The surface this antibody covers is mostly loops, with stretches of strand and a short helix. It offers a run of arginines, a hydrophobic patch, an aspartate and a helical lysine, and belongs to a bacterial iron-binding zinc finger CDGSH type domain-containing protein.

Target: MTGRAPQPATIEACPNGPLLVRGDVELVDGDGRPIEKRRRTVALCRCGSSAIAPFCDGSHKAIGFVTPS

Starting antibody Fv: VH: QVQLQQSGPRLVRPSQTLSLTCAISGDSEDLVAASTSWIRQSPSRGLEWLGRTFEELPGSNDYAVSVKSRITVNPDTSRNQFTLQLNSVTPEDTALYYCARWELLPNDYELYYWGQGTLVTVSS VL: QSALTQPASVSGSPGQSITISCTGTSSDVGGGRWVSWYQQHPDKAPKVLLYDVSKRPSGVSSRFSGSKSGNTASLTISGLQAEDQADYHCSSWTVSHQLVFGGGTKLTVL

Predicted starting complex, target first:
């Protein structure tokens, strides 16, 4: 993931969990407005139950969220 | 490793505002999410969660129903601090107050940290 | 009072196993895997022993284990040691994003 030139951003799909976004990305809401990125790794909710959507709050663990693979 | 240091007054008069500060220091590793909560403990009610704020979305706070009308948690990211304000206190608010931090790591691993506690007495 | 029910006290001898219960409702303990357990020695802050019903943080002995059935969660301490003498609390999130605690259990090691 690291290098001397700009590295591509990556998105890792955690099994039964969030998408982990690493690298330089711009987050926008449904109206196209910027959302502040406050961490080097950003975890985006897939389970629909997060109290801080679109960010992960760990709810996927509590509700037993599952993904096909 | 993370450490939490609390500060604030130990005596507050009824009807005033209780204000406590939690300073967070130390390095956290590759975090997925983090929140800071205020929790109090008294002989009559045991442990009682008051509210939390998430670093990912400051201002999107959850508050306990019992105190929601009187509580504010204010993050100060420039000083890595969180402040509890509880308005209109009564002797029922006398308790040992803790700040606590929850961190979520990759692979769903969790880390928990607690401050040292601040005993606050509400009396005339 | 407390939202979750724990026995007020339990006791055991060194080497034995003991179990502490934490009973709630379908809206908290029964609603998901949101249960945590805490150990608290006198004049100390609580320390998390288990989260997500049964997961141990690094540094917590495998003598501590957890389970849940319906609206009741259980903490089991095997191979009881003198240092286990402490107060034990459970907590659960609710479906309405509240964190609620049990009343606590005092464990005496005889």
């Amino acid at each position: 993931m690291t290098g001397r030139a700009p590295q591509p951003a990556t998105i890792e799909a955690c099994p039964n969990g969030p998408l982990l976004v690493r690298g330089d990305v711009e987050l926008v809401d449904g109206d196209g407005r910027p959302i502040e990125k406050r961490r080097r790794t950003v975890a985006l909710c897939r389970c629909g139950s997060s109290a801080i959507a679109p960010f992960c709050d760990g709810s996927h663990k509590a509700i037993g969220f599952v993904t096909p693979s | 490793q993370v450490q939490l240091q609390q500060s604030g007054p130990r005596l507050v008069r009824p009807s005033q505002t209780l204000s406590l500060t939690c300073a967070i220091s130390g390095d956290s590793e590759d975090l997925v999410a983090a929140s800071t909560s205020w929790i109090r403990q008294s002989p009559s009610r045991g442990l009682e969660w008051l509210g939390r704020t998430f670093e990912e979305l400051p201002g999107s706070n959850d508050y306990a129903v019992s105190v929601k009308s009187r509580i504010t948690v204010n993050p100060d990211t420039s000083r890595n601090q969180f402040t509890l304000q509880l308005n209109s206190v009564t002797p029922e608010d006398t308790a040992l107050y803790y700040c606590a931090r929850w961190e979520l790591l990759p692979n769903d691993y969790e880390l928990y940290y607690w401050g040292q506690g601040t005993l606050v007495t509400v009396s005339s | 009072q407390s939202a979750l029910t724990q026995p007020a006290s339990v006791s055991g001898s060194p080497g034995q196993s003991i179990t502490i219960s934490c009973t709630g409702t379908s809206s908290d303990v029964g609603g998901g895997r949101w249960v945590s357990w805490y150990q608290q020695h006198p004049d100390k802050a609580p320390k998390v022993l288990l989260y997500d019903v049964s997961k141990r943080p690094s540094g917590v002995s495998s003598r501590f284990s957890g389970s849940k059935s319906g609206n009741t969660a259980s903490l089991t301490i095997s191979g009881l040691q003198a240092e286990d003498q402490a107060d034990y609390h459970c907590s659960s999130w609710t479906v309405s994003h509240q964190l609620v605690f049990g009343g606590g259990t005092k464990l005496t090691v005889l």

Antibody residues carry H: for the heavy chain or L: for the light, numbered sequentially along each chain, while target residues have no prefix. However plausible they look, all structures and binding outcomes here are computed, not measured. Each round applies script-chosen changes to the best design so far, and only improvements carry forward.

Round 1. With H:D30->N, H:L104->T and H:E110->V, would you expect a stronger or weaker binder?

Prediction: Much weaker. In the starting design, H:D30 forms a salt bridge with R22 and a hydrogen bond with T41. In CDR-H3, H:L104 and H:E110 lie against K61, the glutamate pairing with its charge. The variant cannot be placed reliably. Removing acids that face basic residues may be costly, but no single change can be blamed.

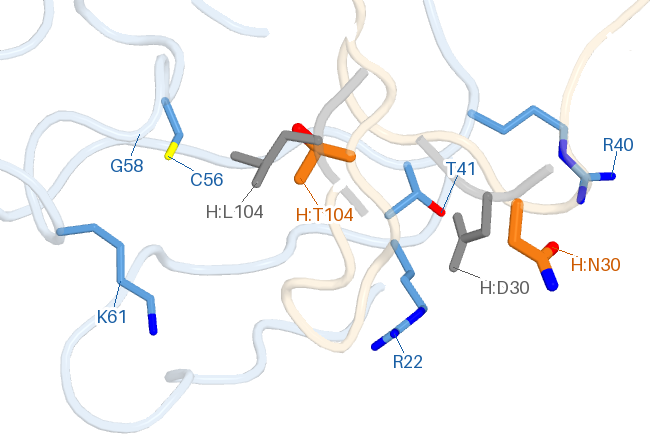
H:L104->T and H:D30->N, with old side chains gray, new ones orange, and target residues including R22, T41 and K61 blue. The close-ups each come from a single predicted structure, whose polar contacts are dashed; some don't hold up in repeat predictions, and the text doesn't count them.

Round 2. Up, down or flat: predicted binding after H:E56->W?

Prediction: Down. This CDR-H2 glutamate pairs with R39 and touches I52 and F55. Tryptophan spreads over R39, T41, V42, A43 and F55 but cannot form the salt bridge, and elsewhere H:D108 loses its hydrogen bond to H60. Broader packing apparently fails to compensate.

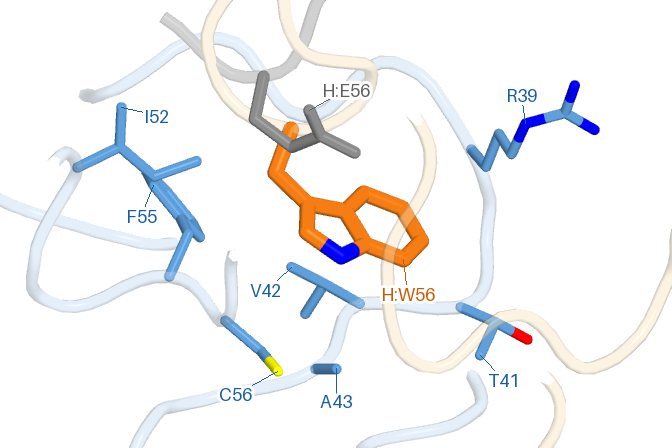
H:E56->W among R39, T41, V42, A43, I52 and F55.

Round 3. How is a variant with H:V32->K, H:A34->K and H:E56->I expected to fare against the best design so far?

Prediction: It fares far worse. Beforehand, H:V32 in CDR-H1 rests on A43 and C56, H:A34 grazes R39, and H:E56 pairs with that arginine. No dependable pose emerges afterward. Adding lysines while removing an acid plausibly repels this basic stretch.

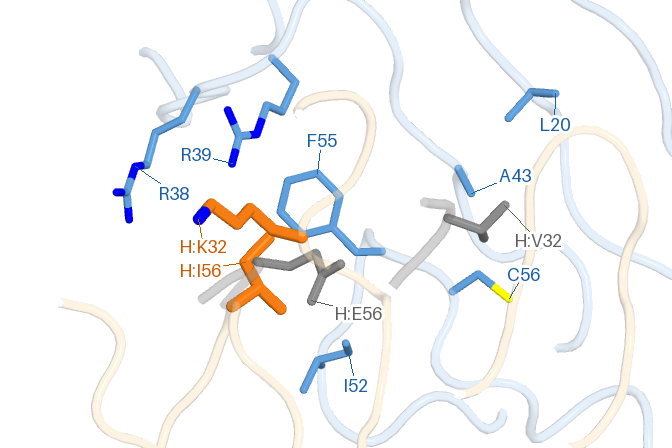
H:E56->I and H:V32->K near R39, A43, I52, F55 and C56.

Round 4. Should we expect H:A33->G, H:L57->Q and L:G32->E to keep, gain or lose binding?

Prediction: Likely to lose binding. H:G33 gives up alanine's faint touch on C56. H:Q57 stays on I52 and adds a hydrogen bond to the A53 backbone, while L:E32 reaches G64 where glycine only brushed A62. The antibody shifts, gaining a salt bridge from H:D30 to R40 but losing the one from L:D52 to K61 and some CDR-H1 packing. Those losses may outweigh the gains.

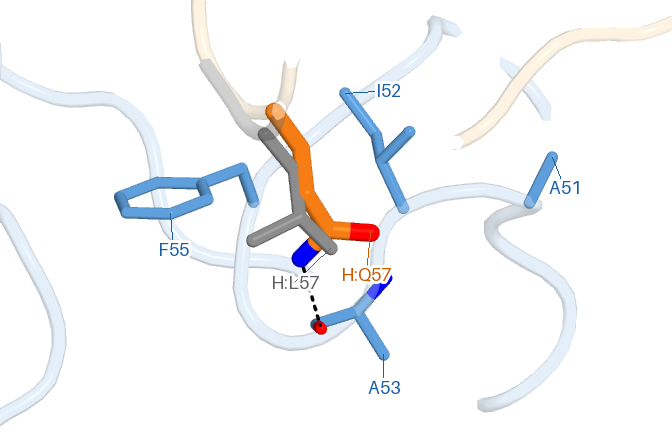
H:L57->Q beside A51, I52, A53 and F55.

Round 5. Would H:L31->Q and H:E110->Y give a stronger or weaker predicted binder?

Prediction: Weaker. H:Q31 trades leucine's packing on R39 for a backbone hydrogen bond, and H:Y110 only skims K61, where glutamate made a salt bridge. The pose moves, and H:D27 pairs with R39 in place of H:E56. Taking a charge partner from K61 is a plausible cause, though it is not tested alone.

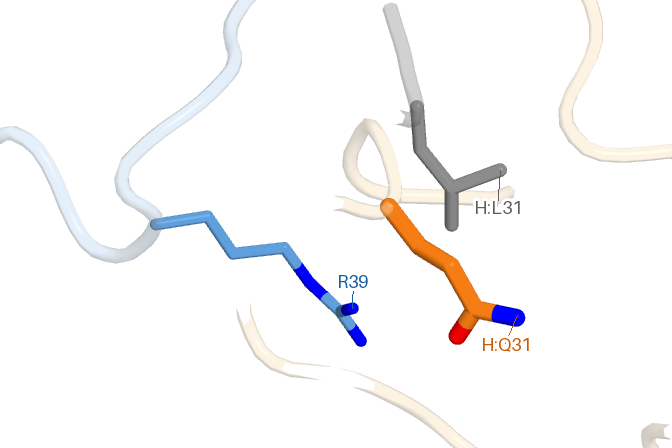
H:L31->Q beside R39, with the old binder overlaid on the new pose.

Round 6. After H:F54->L, does modelled binding go up, go down or stay flat?

Prediction: Up. In CDR-H2, leucine touches I52 and D57 just as phenylalanine does, so its own contacts do not explain the gain. Elsewhere, H:R52 gains a salt bridge with D57 and H:V32 leaves C56 for L20 and T41, while some backbone hydrogen bonds to the helix disappear. The benefit may come from this resettling. The change carries forward.

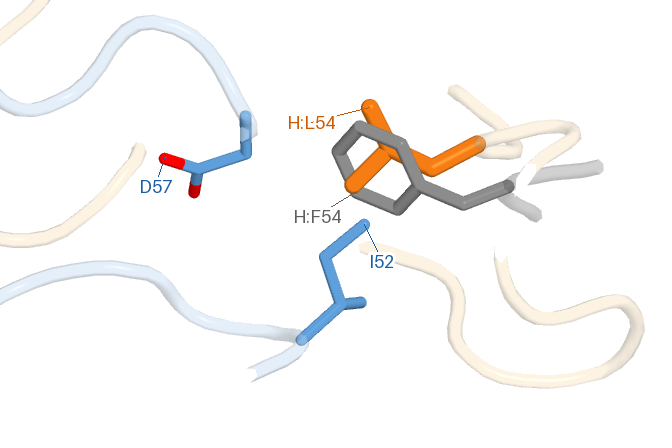
H:F54->L against I52 and D57.

Round 7. How would you expect L:D52->R to fare against the best design so far?

Prediction: It fares far worse. This CDR-L2 aspartate lies against K61 and forms a salt bridge with it. With arginine, no trustworthy complex is found. The likely reason is charge reversal, which would turn attraction to the lysine into repulsion.

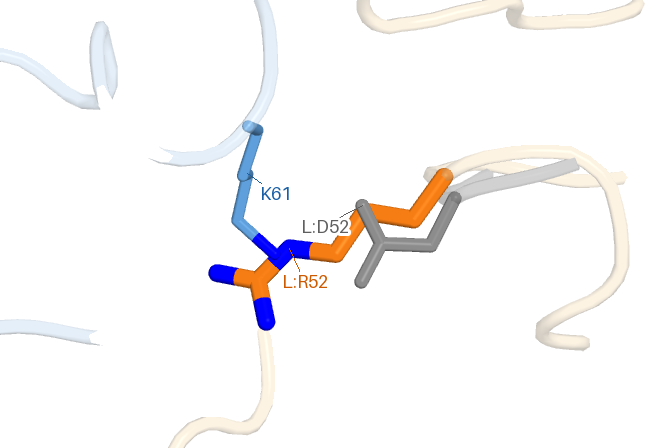
L:D52->R beside K61, with the variant overlaid on the earlier pose.

Round 8. Is a variant with H:D108->L and L:G32->I expected to keep, gain or lose binding?

Prediction: Likely to lose a great deal. H:D108 in CDR-H3 hydrogen-bonds to H60 and pairs with K61, while L:G32 in CDR-L1 bonds backbone to backbone with A62. The variant's placement is uncertain. Leucine cannot supply the aspartate's polar contacts, and isoleucine may crowd a close approach, so either could contribute.

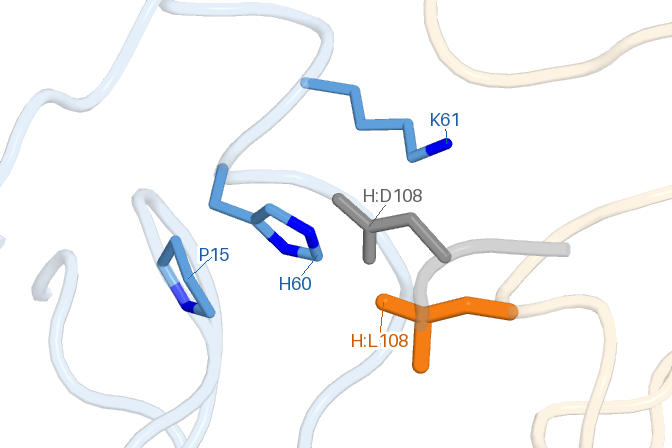
H:D108->L near P15, H60 and K61.

Round 9. With H:P58->Q, would you predict a stronger or weaker binder?

Prediction: Much weaker. The proline rests against R38, and the glutamine variant has no reliable pose. Because proline restricts the backbone, it may also hold CDR-H2 in a shape that presents the neighboring acids to R39.

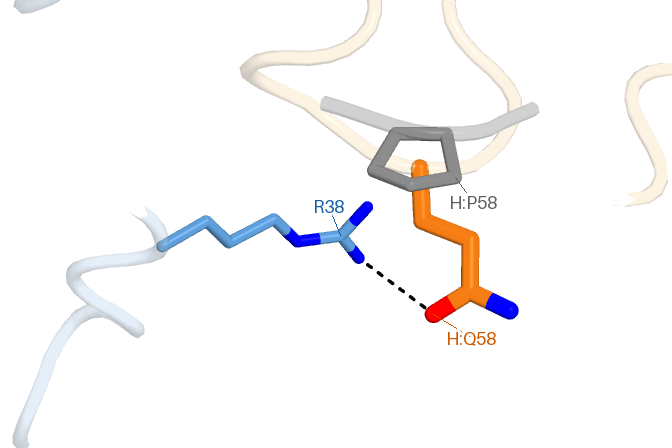
H:P58->Q beside R38.

Round 10. Up, down or flat: predicted binding after H:R52->Y and H:P58->Y?

Prediction: Sharply down. These CDR-H2 changes remove the arginine that pairs with D57 and the proline on R38, and the tyrosines cannot be placed with confidence. Given round 9, losing proline might suffice, which leaves the arginine's share unknown.

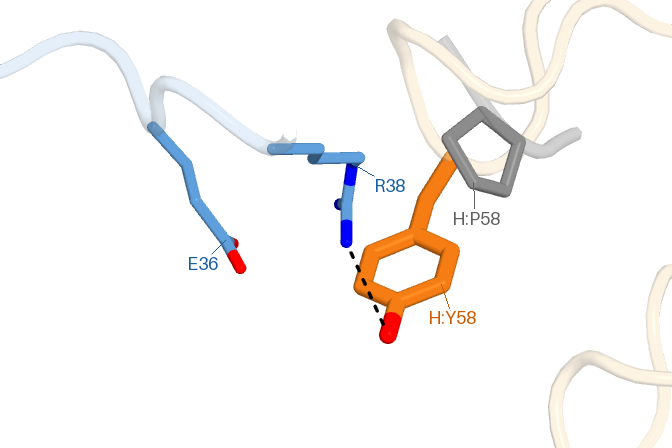
H:P58->Y near E36 and R38.

Round 11. How are H:V32->A, H:L54->A and L:D52->S together expected to fare?

Prediction: They fare far worse. The original side chains engage separate spots: H:V32 covers L20, T41 and A43, H:L54 meets I52 and D57, and L:D52 pairs with K61. Trimming them probably costs both packing and charge attraction, though there is no convincing pose to inspect.

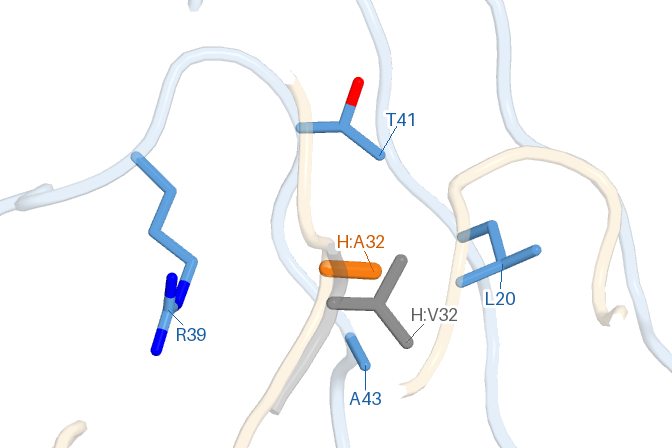
H:V32->A near L20, R39, T41 and A43.

Round 12. Would you expect H:V32->Y, H:P106->Q and H:D108->Y to keep, gain or lose binding?

Prediction: Likely to lose binding. H:Y32 merely grazes T41, suggesting that the ring does not fit valine's seat. In CDR-H3, neither new residue holds a lasting contact, whereas proline touched L20 and aspartate engaged H60 and K61. The antibody also shifts, breaking the salt bridges from H:R52 to D57 and H:E56 to R39.

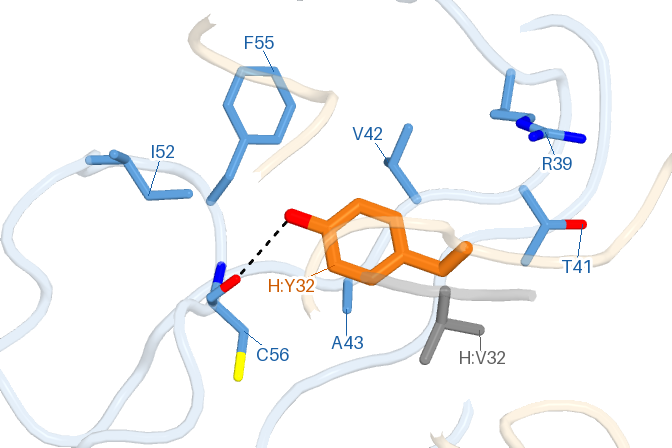
H:V32->Y near R39, T41, A43, F55 and C56.

Round 13. Would H:E55->D and L:W34->S make a stronger or weaker predicted binder?

Prediction: Much weaker. H:D55 keeps the salt bridge to R39 but loses a backbone hydrogen bond with R38. In CDR-L1, L:S34 retains its contacts with K61 but lacks tryptophan's coverage of G58 and A62, and neighboring backbone bonds to the helix vanish. The large ring may help seat this loop, although the shorter acid could also matter.

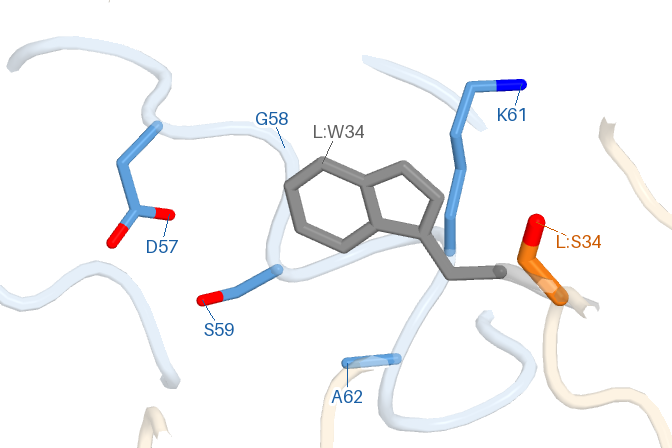
L:W34->S beside G58, K61 and A62.

Round 14. After H:L31->A and L:G31->S, is modelled binding up, down or flat?

Prediction: Up. H:A31 only brushes R39 and T41, giving up leucine's packing on the arginine. In CDR-L1, L:S31 hydrogen-bonds to the A62 backbone, which glycine hardly engaged. That bond may help, and the leucine seems dispensable here. Both changes carry forward.

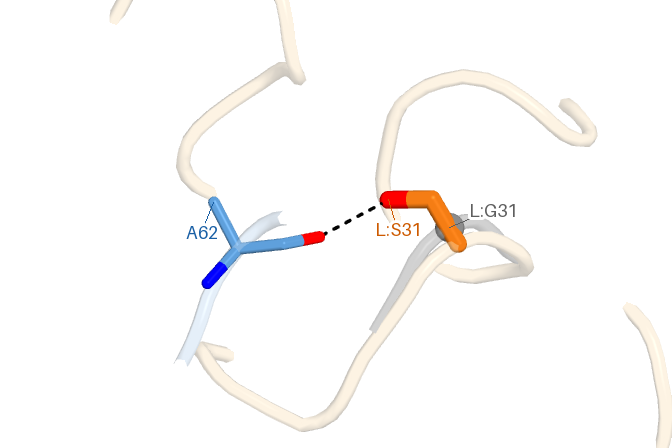
L:G31->S beside A62.

Round 15. How should we expect H:L54->F, H:E56->D and L:S31->T to fare against the best design so far?

Prediction: They fare better. Phenylalanine returns to the same partners, I52 and D57. H:D56 leaves I52 but keeps F55 and the R39 salt bridge, and L:T31 exchanges the A62 hydrogen bond for packing on I63. H:V32 also gains a backbone bond with A43. Since leucine wins in round 6, phenylalanine may either suit its new neighbors or be carried by the other changes. All three are kept.

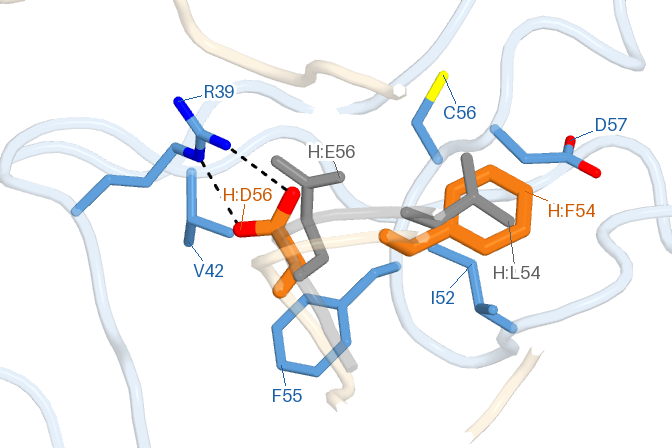
H:E56->D and H:L54->F among R39, I52, F55 and D57.

Round 16. Is L:V95->S expected to keep, gain or lose binding?

Prediction: Likely to keep it. This CDR-L3 valine leans on I63, whereas serine only skims I63 and S49, so that packing appears to contribute little. With no clear gain, valine stays.

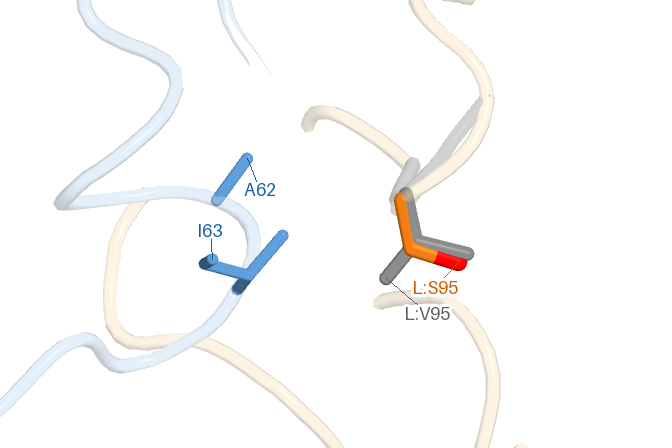
L:V95->S near A62 and I63.

The best design overall comes from round 15 and is predicted to bind far better than the start. Its net changes are H:L31->A, H:E56->D and L:G31->T.

Final design: VH: QVQLQQSGPRLVRPSQTLSLTCAISGDSEDAVAASTSWIRQSPSRGLEWLGRTFEDLPGSNDYAVSVKSRITVNPDTSRNQFTLQLNSVTPEDTALYYCARWELLPNDYELYYWGQGTLVTVSS VL: QSALTQPASVSGSPGQSITISCTGTSSDVGTGRWVSWYQQHPDKAPKVLLYDVSKRPSGVSSRFSGSKSGNTASLTISGLQAEDQADYHCSSWTVSHQLVFGGGTKLTVL

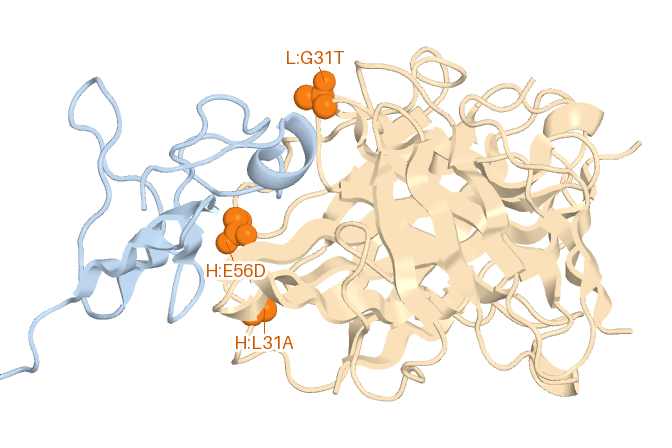
The final complex, with the target pale blue, the antibody pale orange and side chains that differ from the start as orange spheres.

For this target, the predictions favor acids facing its basic sites: H:E55 and H:D56 at R39, and H:D108, H:E110 and L:D52 around K61. Single changes support this at H:56 and L:52, while the other evidence comes from combinations. H:R52 supplies the opposite charge for D57.

For packing, they favor a compact valine at H:32, leucine or phenylalanine at H:54, proline at H:58 and tryptophan at L:34 against the helix. A small hydroxyl-bearing residue at L:31 accompanies predicted gains, and L:95 tolerates serine. They argue against neutralizing or reversing the key acids, replacing the CDR-H2 proline, and trading a salt bridge for bulk, even when the larger side chain touches more of the target.